Nanobody substitutions against a glyoxalase-family protein

The target is a glyoxalase/fosfomycin resistance/dioxygenase domain-containing protein.

Target sequence: MQHLSNWIEIPVKDLPRAKKFYAQLFKAEFFDMKMGPLQYALFPTKDQYNSGALVQGDGYEPAQNGLLVYLNGGDDLNDILKQVKKSGGKVVMDKTFMGEEAGHVGIFIDTEGNRLGLQSMK

Starting nanobody, numbered sequentially rather than by an antibody scheme: QVQLVESGGGMVQPGGSLRLSCAASGFTISSYNLSWVRRAPGKGPEWVSTILYDSGTKNYADSVKGRFTISRDNAKNTLYLQMNSLKPEDTALYYCAATGFPFQKLHWGQGTQVTVSS

In silico complex, binder last:
């Protein structure tokens, strides 16, 4: 197994609000779809929509506790953390150096109440 | 070989109807959520409709709700899209898509062109 994760779902309470927030952070144009009672907005990848989604529906409750996922922080995660503040989220760990191999990390709360990490080498 | 082949597109006047088909080969559709997706000129892909494998639940984009009907025939390994009351905004290349694992990868056909114009 090359990577632990094949797919990531971020639970949301208000899909339009969450799409706006994450689109501003990652410059993402989402691919929307509905799957039964569930509403999805898929994050774009280079050629596909195969990394994860924002999901609204029964069983998808945002939370600050439990699982912590570190998202791709791009070239410099501080650019994303600055956008978090502007877009209605909250930075709970500023950019922090973790060593030459790990690079930098940060943690934020999104508009839905989820706690998420970011990692970048710079 | 996993393949999806769309057919049934064409040119139609506003208010008209078309029925699209998507023939699957190399896999059995009965275990898959199946979707119709369209790509208008100069735009990215737009989800149109999904039919779930386990419950048969059908979902539609707001722009097509009430006008389009998705269906499947597992015995013929074929997905359908009945399109009624067509509008110029429905002009696009229409693809069927299947997922073998939830949201890991979308498999696309070549598409079938639908053109709605006077």
């Amino acid at each position: 197994m090359q990577h632990l994760s094949n797919w990531i779902e971020i639970p949301v309470k208000d899909l339009p609000r969450a799409k706006k927030f994450y689109a501003q952070l990652f410059k993402a144009e989402f691919f929307d779809m509905k799957m039964g009672p569930l509403q999805y907005a898929l994050f774009p990848t280079k050629d596909q929509y195969n990394s994860g989604a924002l999901v609204q529906g029964d069983g998808y409750e945002p939370a600050q506790n439990g699982l912590l996922v570190y998202l791709n922080g791009g070239d410099d995660l501080n650019d994303i953390l600055k956008q978090v503040k502007k877009s209605g989220g909250k930075v709970v760990m500023d950019k922090t150096f973790m060593g030459e191999e790990a690079g930098h990390v940060g943690i934020f709360i999104d508009t839905e109440g989820n706690r998420l990490g970011l990692q970048s080498m710079k | 070989q996993v393949q999806l082949v769309e057919s049934g597109g064409g040119m139609v006047q506003p208010g008209g109807s078309l029925r699209l088909s998507c023939a699957a080969s190399g896999f059995t559709i009965s275990s898959y959520n199946l979707s119709w997706v369209r790509r208008a000129p100069g735009k990215g892909p737009e989800w149109v409709s999904t039919i779930l494998y386990d419950s048969g639940t059908k979902n539609y984009a707001d722009s097509v709700k009430g006008r389009f009907t998705i269906s499947r025939d597992n015995a013929k390994n074929t997905l359908y899209l009945q399109m009624n009351s067509l509008k110029p905004e429905d002009t696009a290349l229409y693809y069927c898509a299947a997922t073998g694992f939830p949201f890991q990868k979308l498999h696309w056909g070549q598409g079938t062109q639908v053109t709605v114009s006077s």

Every structure and outcome here is a computed prediction, not a measurement.

1. The binder's Thr50 (CDR2) rests against target Met35, and the backbone of Leu106 (CDR3) hydrogen-bonds to target Gln48. Does T50Q+L106E enhance predicted binding? No, it greatly reduces it. The variant cannot be placed reliably on the target, and either substitution could be responsible. The starting design remains the current lead.

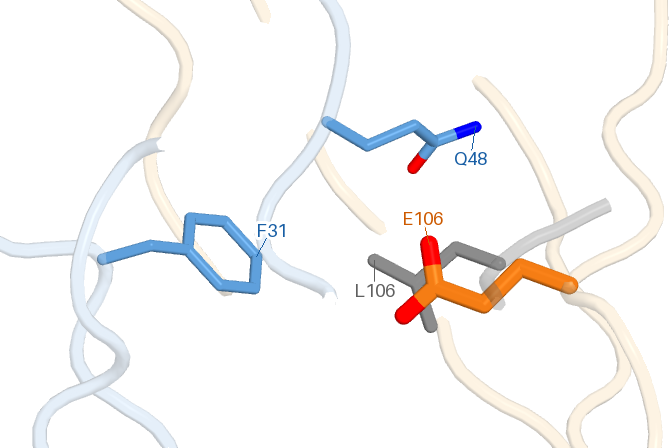
L106E overlaid on the earlier pose near Phe31 and Gln48, with the old side chain gray, the new one orange and target residues blue. Each close-up shows one of several predicted models, with close polar atoms joined by dashes; a bond that most other predictions lack is treated as absent in the text.

2. L52H replaces a CDR2 leucine that lies against target Met35. Is it true that the variant and the current lead are predicted to bind about equally? No, the variant fares worse. Its position is uncertain, but polar histidine probably suits the greasy methionine less well than leucine does.

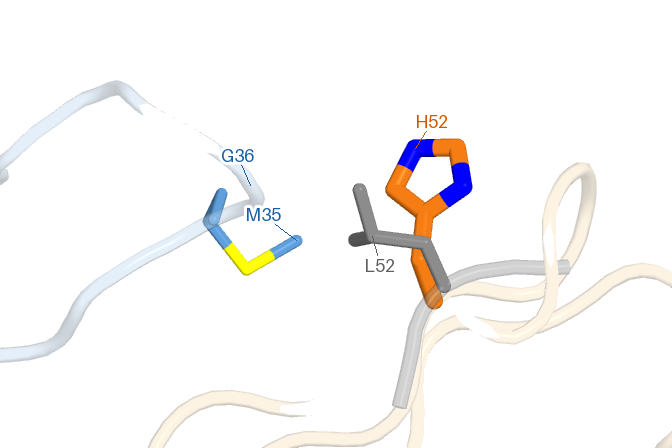
L52H beside target Met35 and Gly36.

3. In CDR2, Thr50 and Leu52 both contact target Met35. How would T50R+L52F change the interaction? It is predicted to weaken it greatly. No dependable binding arrangement emerges. Two larger side chains, one charged, may crowd the methionine.

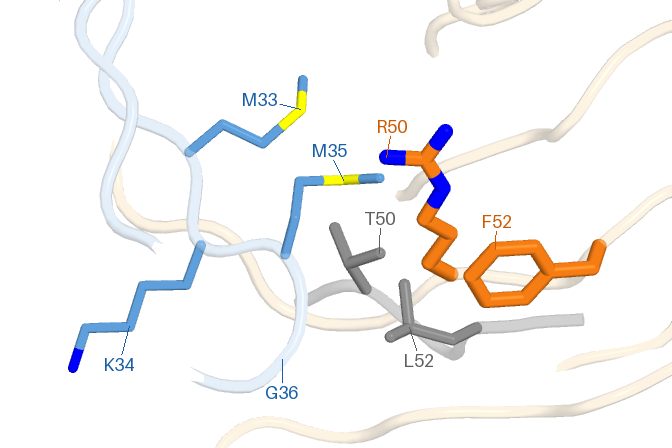
T50R+L52F with target Met33, Lys34, Met35 and Gly36.

4. In CDR3, Pro102 grazes target Trp7, while Phe103 sits against target Trp7, Met35 and Tyr40. Does P102G+F103H enhance predicted binding? No, it reduces it. The new contacts are uncertain. Glycine may loosen the loop, or histidine may be too polar for this hydrophobic patch.

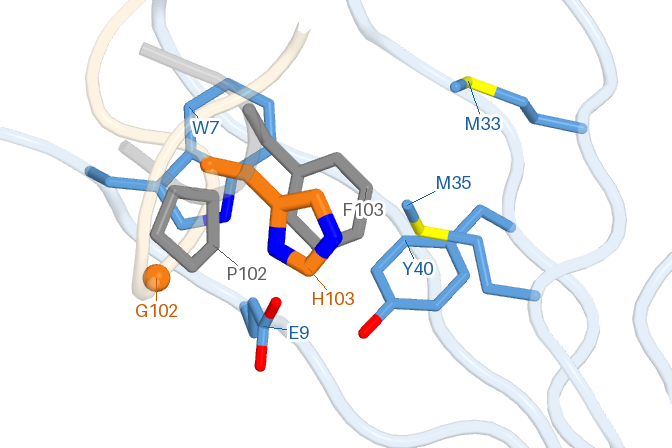
P102G+F103H with target Trp7, Glu9, Met33, Met35 and Tyr40.

5. N59L+F103E replaces the same phenylalanine along with CDR2's Asn59, which contacts target Lys34 and Gly36 and hydrogen-bonds to the latter's backbone. Is predicted binding about equal to that of the current lead? No, it is far worse, with no reliable placement. Leucine's side chain cannot make that hydrogen bond, and glutamate would bring charge to a hydrophobic patch, so both may contribute.

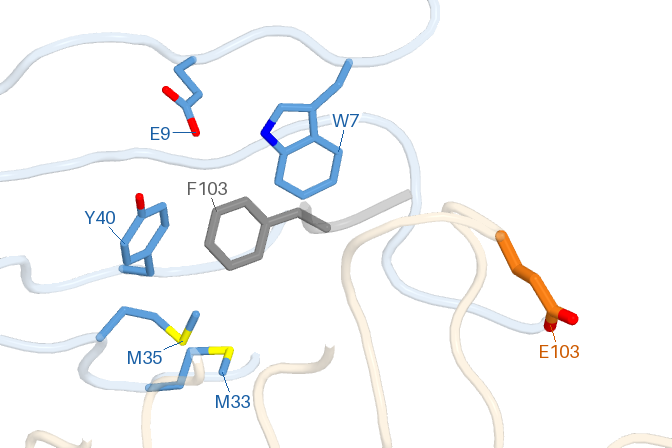
F103E overlaid on the earlier pose, with target Trp7, Glu9, Met33, Met35 and Tyr40.

6. The binder's Phe103 meets target Trp7, Met35 and Tyr40, and its Leu106 backbone bonds to target Gln48. How would F103K+L106K change the interaction? The prediction is a much weaker one. No trustworthy pose results. Burying a lysine at 103 is plausibly costly, though its effect cannot be separated from that at 106.

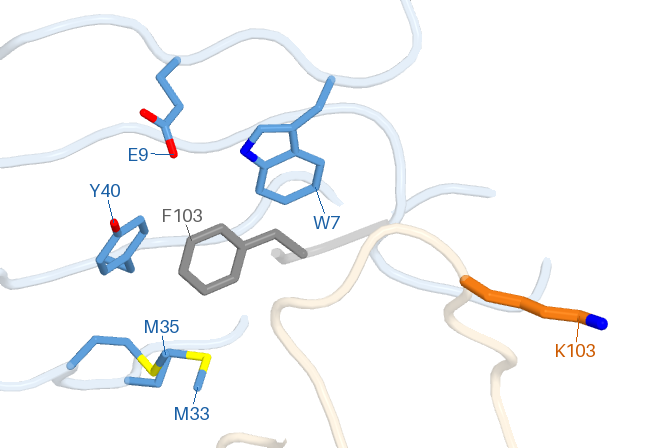
F103K overlaid on the earlier pose, with target Trp7, Glu9, Met33, Met35 and Tyr40.

7. The binder's Pro102 only brushes target Trp7. Does P102T enhance predicted binding? No, it reduces it, and the pose becomes uncertain. So slight a contact hardly explains the loss, but proline may help shape this version of CDR3.

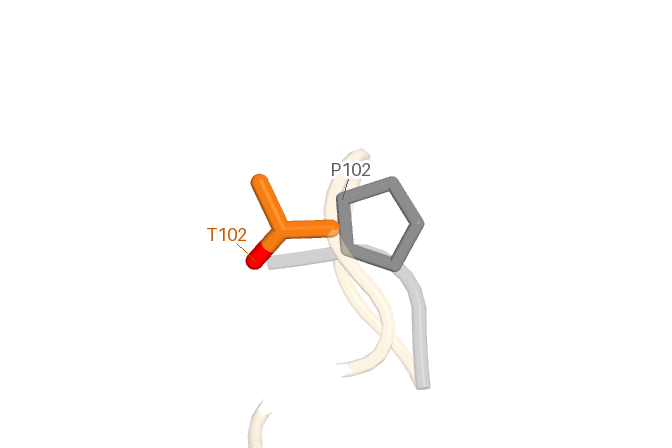
P102T, with no target residue near enough to draw.

8. F103M+K105V alters CDR3's Phe103, on the hydrophobic patch, and Lys105, which skims target Gln48. Are the variant and the current lead expected to bind about equally? Yes, about equally. Met103 keeps phenylalanine's partners and adds target Met33, while Val105 makes only glancing contacts. The binder's Gln104 now meets target Trp7, but Leu106 loses its hydrogen bond. An aromatic ring at 103 appears dispensable. The starting design is still the current lead.

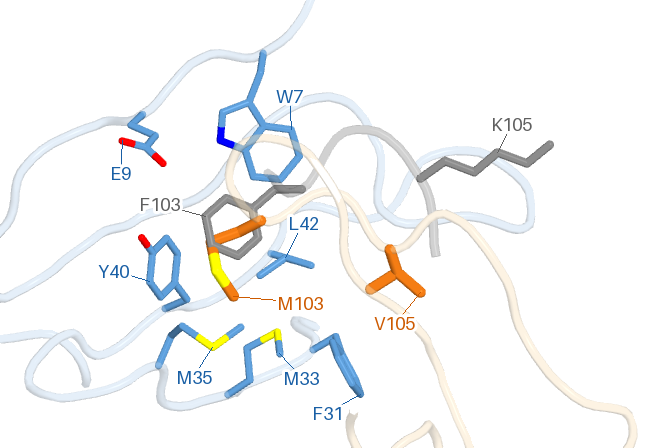
F103M+K105V with target Trp7, Glu9, Phe31, Met33, Met35, Tyr40 and Leu42.

9. The binder's Asn59 lies against target Lys34 and Gly36, bonding to the glycine's backbone. How would N59Q change the interaction? It is predicted to weaken it. The new contacts cannot be read reliably, but one extra carbon may push the amide out of hydrogen-bonding position.

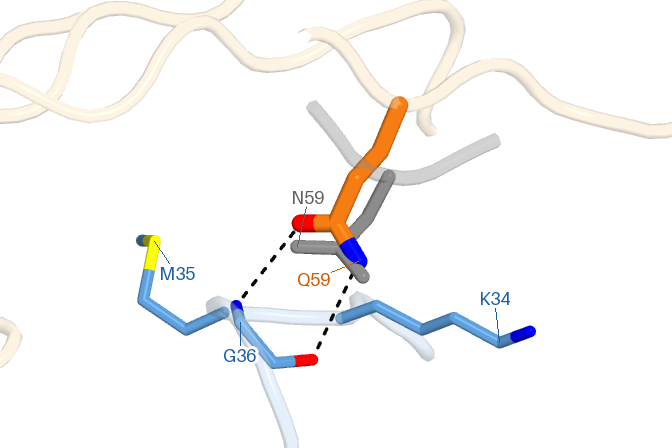
N59Q with target Lys34, Met35 and Gly36.

10. The ring of binder Phe103 contacts target Trp7, Met35 and Tyr40. Does F103Y enhance predicted binding? No, it sharply reduces it, leaving no convincing pose. Tyrosine adds only a hydroxyl, which suggests that the site lacks either room or a hydrogen-bond partner for it.

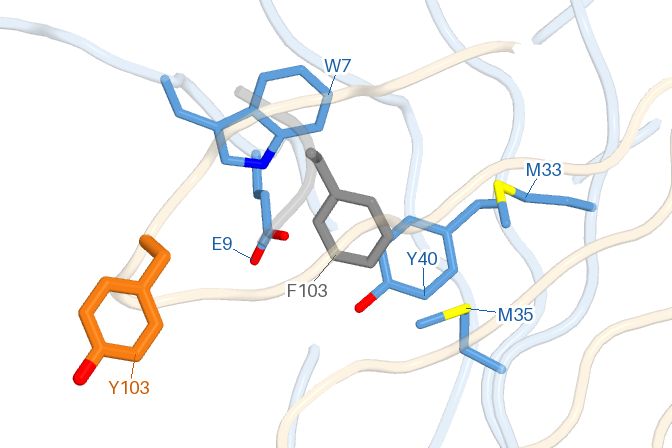
F103Y overlaid on the earlier pose, with target Trp7, Glu9, Met33, Met35 and Tyr40.

11. N33I+F103L changes CDR1's Asn33, which touches target Met35, and Phe103 on the same patch. Does the variant match the current lead in predicted binding? No, it is worse, and its placement is doubtful. Hydrophobic character alone seems insufficient, although either substitution could be at fault.

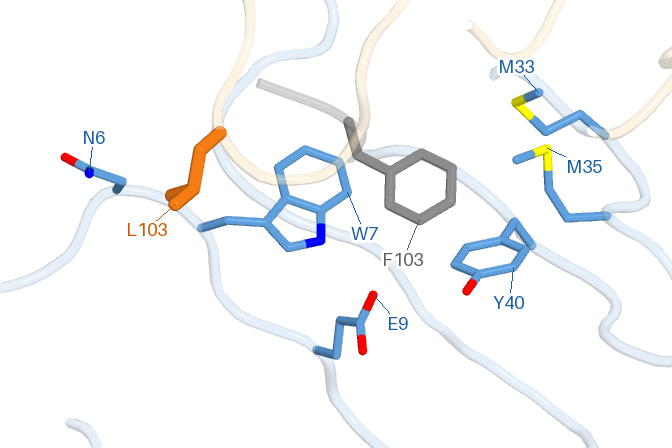
F103L overlaid on the earlier pose, with target Asn6, Trp7, Glu9, Met33, Met35 and Tyr40.

12. The current lead still holds Phe103 against target Trp7, Met35 and Tyr40. How would F103P change the interaction? It is predicted to strengthen it, and the variant becomes the current lead. Pro103 keeps those partners and adds target Met33 and Leu42. The binder's Gln104 and Leu106 gain contact with target Trp7 and Phe31 respectively, while its Thr50 leaves target Met35. A compact, nonpolar ring that restrains the backbone may let CDR3 settle closer.

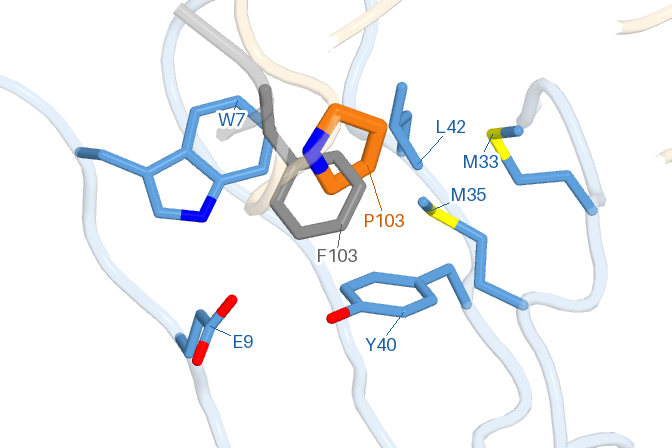
F103P with target Trp7, Glu9, Met33, Met35, Tyr40 and Leu42.

13. In the current lead, Pro102 rests on target Trp7, and Lys105 has no lasting target contact. Does P102T+K105F enhance predicted binding? Yes, and both substitutions are carried forward. Thr102 keeps the Trp7 contact, while Phe105 lies against target Phe31 and Met33 and makes a backbone hydrogen bond to target Asn50. The binder's Gln104 bonds to that asparagine's backbone, though its Phe101 and Leu106 lose their packing against target Met35 and Phe31. The new aromatic packing may explain the gain. P102T alone was unfavorable, but in a loop with Phe103, so its role here is unresolved.

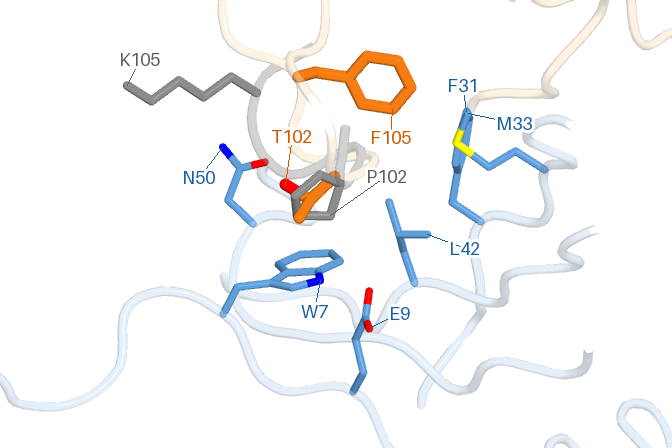
P102T+K105F with target Trp7, Glu9, Phe31, Met33, Leu42 and Asn50.

14. T57L+G100R changes CDR2's Thr57 and CDR3's Gly100, which just reach target Gly36 and Met35 respectively. Is predicted binding about equal to that of the current lead? Yes, and neither substitution is kept. Leu57 still only grazes Gly36, and Arg100 finds no steady partner, so both seem peripheral. The binder's Leu52 gains contact with target Gly36, while Pro103 loses target Met35 and Phe105 loses its hydrogen bond.

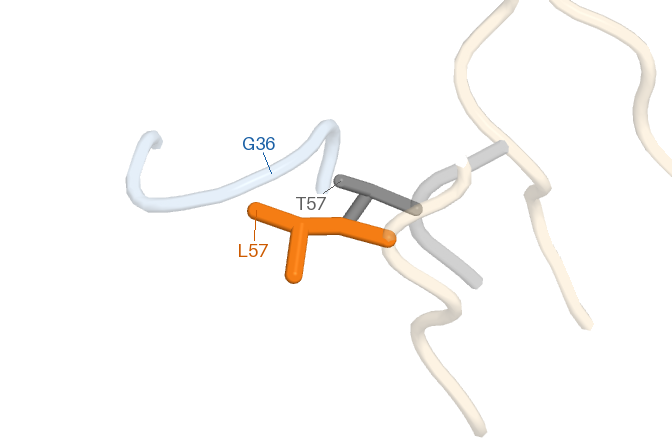
T57L beside target Gly36.

15. The binder's Ser35 (CDR1) lightly touches target Met33, and its Phe101 (CDR3) brushes target Met35. How would S35L+F101R change the interaction? It is expected to strengthen it, making this variant the current lead. Leu35 presses against target Met33, while Arg101 only skims target Met35 and Tyr40. The binder's Thr50 regains target Met35 and bonds to the backbone of target Lys34, and Leu106 returns to target Phe31. In exchange, binder Thr102 and Phe105 lose their packing against target Trp7 and Phe31, and Gln104 loses its bond to target Asn50. Leucine may fill a hydrophobic gap, but neither substitution is tested alone.

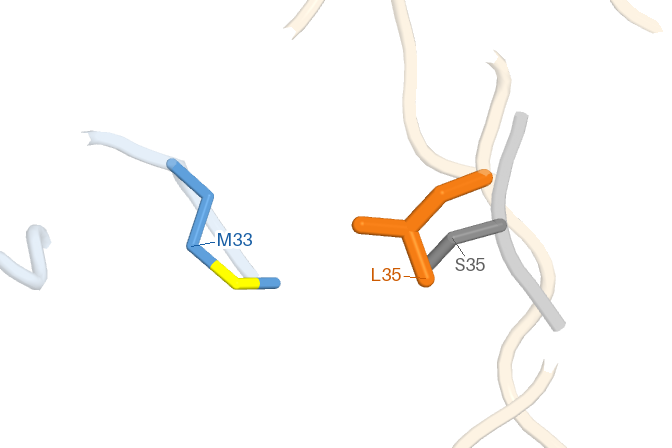
S35L beside target Met33.

16. The binder's Pro103 contacts target Trp7, Met33, Met35, Tyr40 and Leu42, and its Leu106 rests on target Phe31. Does P103F+L106M enhance predicted binding? No, it reduces it. Phe103 keeps the same partners, but Met106 merely grazes target Gln48. The binder's Gln104 loses its hydrogen bond to the backbone of target Asn6 and its packing against target Trp7 and Asn50, suggesting a shifted loop.

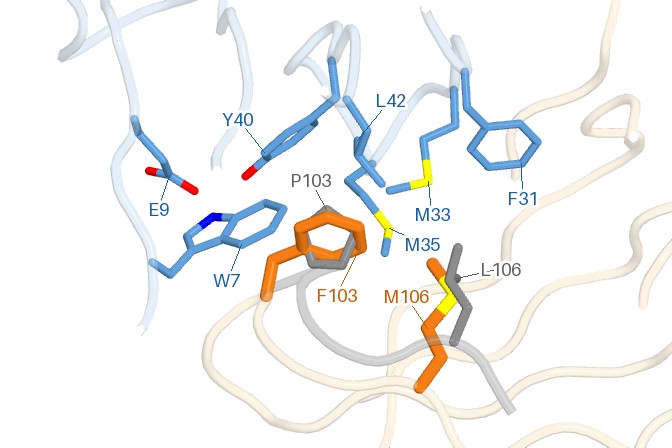
P103F+L106M with target Trp7, Glu9, Phe31, Met33, Met35, Tyr40 and Leu42.

17. P103F alone replaces the proline in that same cluster of target residues. Are the variant and the current lead predicted to bind about equally? No, the variant is worse. Phe103 misses target Leu42, and binder Gln104 again loses its hydrogen bond and former packing, now simply resting against target Asn6. The larger ring probably displaces its neighbor even with Leu106 intact.

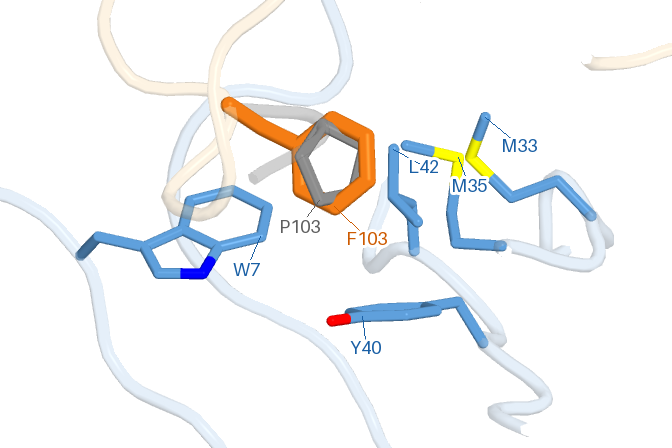
P103F with target Trp7, Met33, Met35, Tyr40 and Leu42.

The best design overall comes from trial 15 and carries S35L+F101R+P102T+F103P+K105F. It is predicted to bind far better than the start, with moderate confidence in the modelled interface.

Final sequence: QVQLVESGGGMVQPGGSLRLSCAASGFTISSYNLLWVRRAPGKGPEWVSTILYDSGTKNYADSVKGRFTISRDNAKNTLYLQMNSLKPEDTALYYCAATGRTPQFLHWGQGTQVTVSS

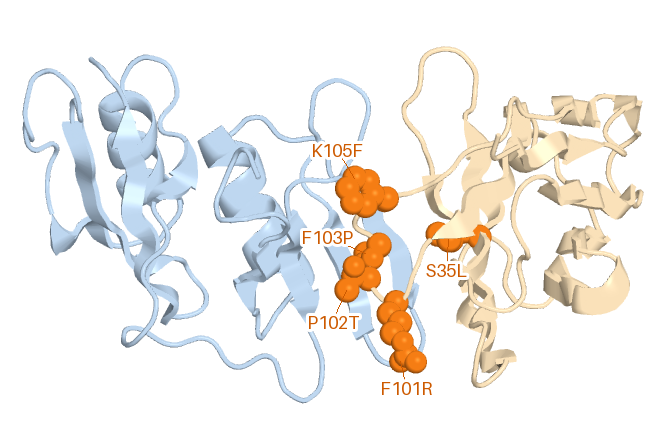
The final complex, with the target pale blue, the binder pale orange and side chains that differ from the start as orange spheres.

The predictions favor a binder that covers the target's strand residues Phe31, Met33 and Met35 with nonpolar side chains. Framework Val37, Pro45, Trp47 and Trp108 join Leu106 around target Phe31. Binder Leu35 meets target Met33, and binder Thr50 and Leu52 cover target Met35. At binder position 103, compact proline is preferred for the patch formed by target Trp7, Met33, Met35, Tyr40 and Leu42. Neutral polar residues on the binder, Thr50, Asn59 and Gln104, supply hydrogen bonds to the target's backbone. The binder's Leu35, Arg101, Thr102 and Phe105 are supported only as members of pairs.

The predictions disfavor histidine at binder position 52, a longer amide at 59, and bulky aromatics at 103, especially tyrosine. Charge at 50, 103 or 106 also looks best avoided, although that evidence comes entirely from paired substitutions.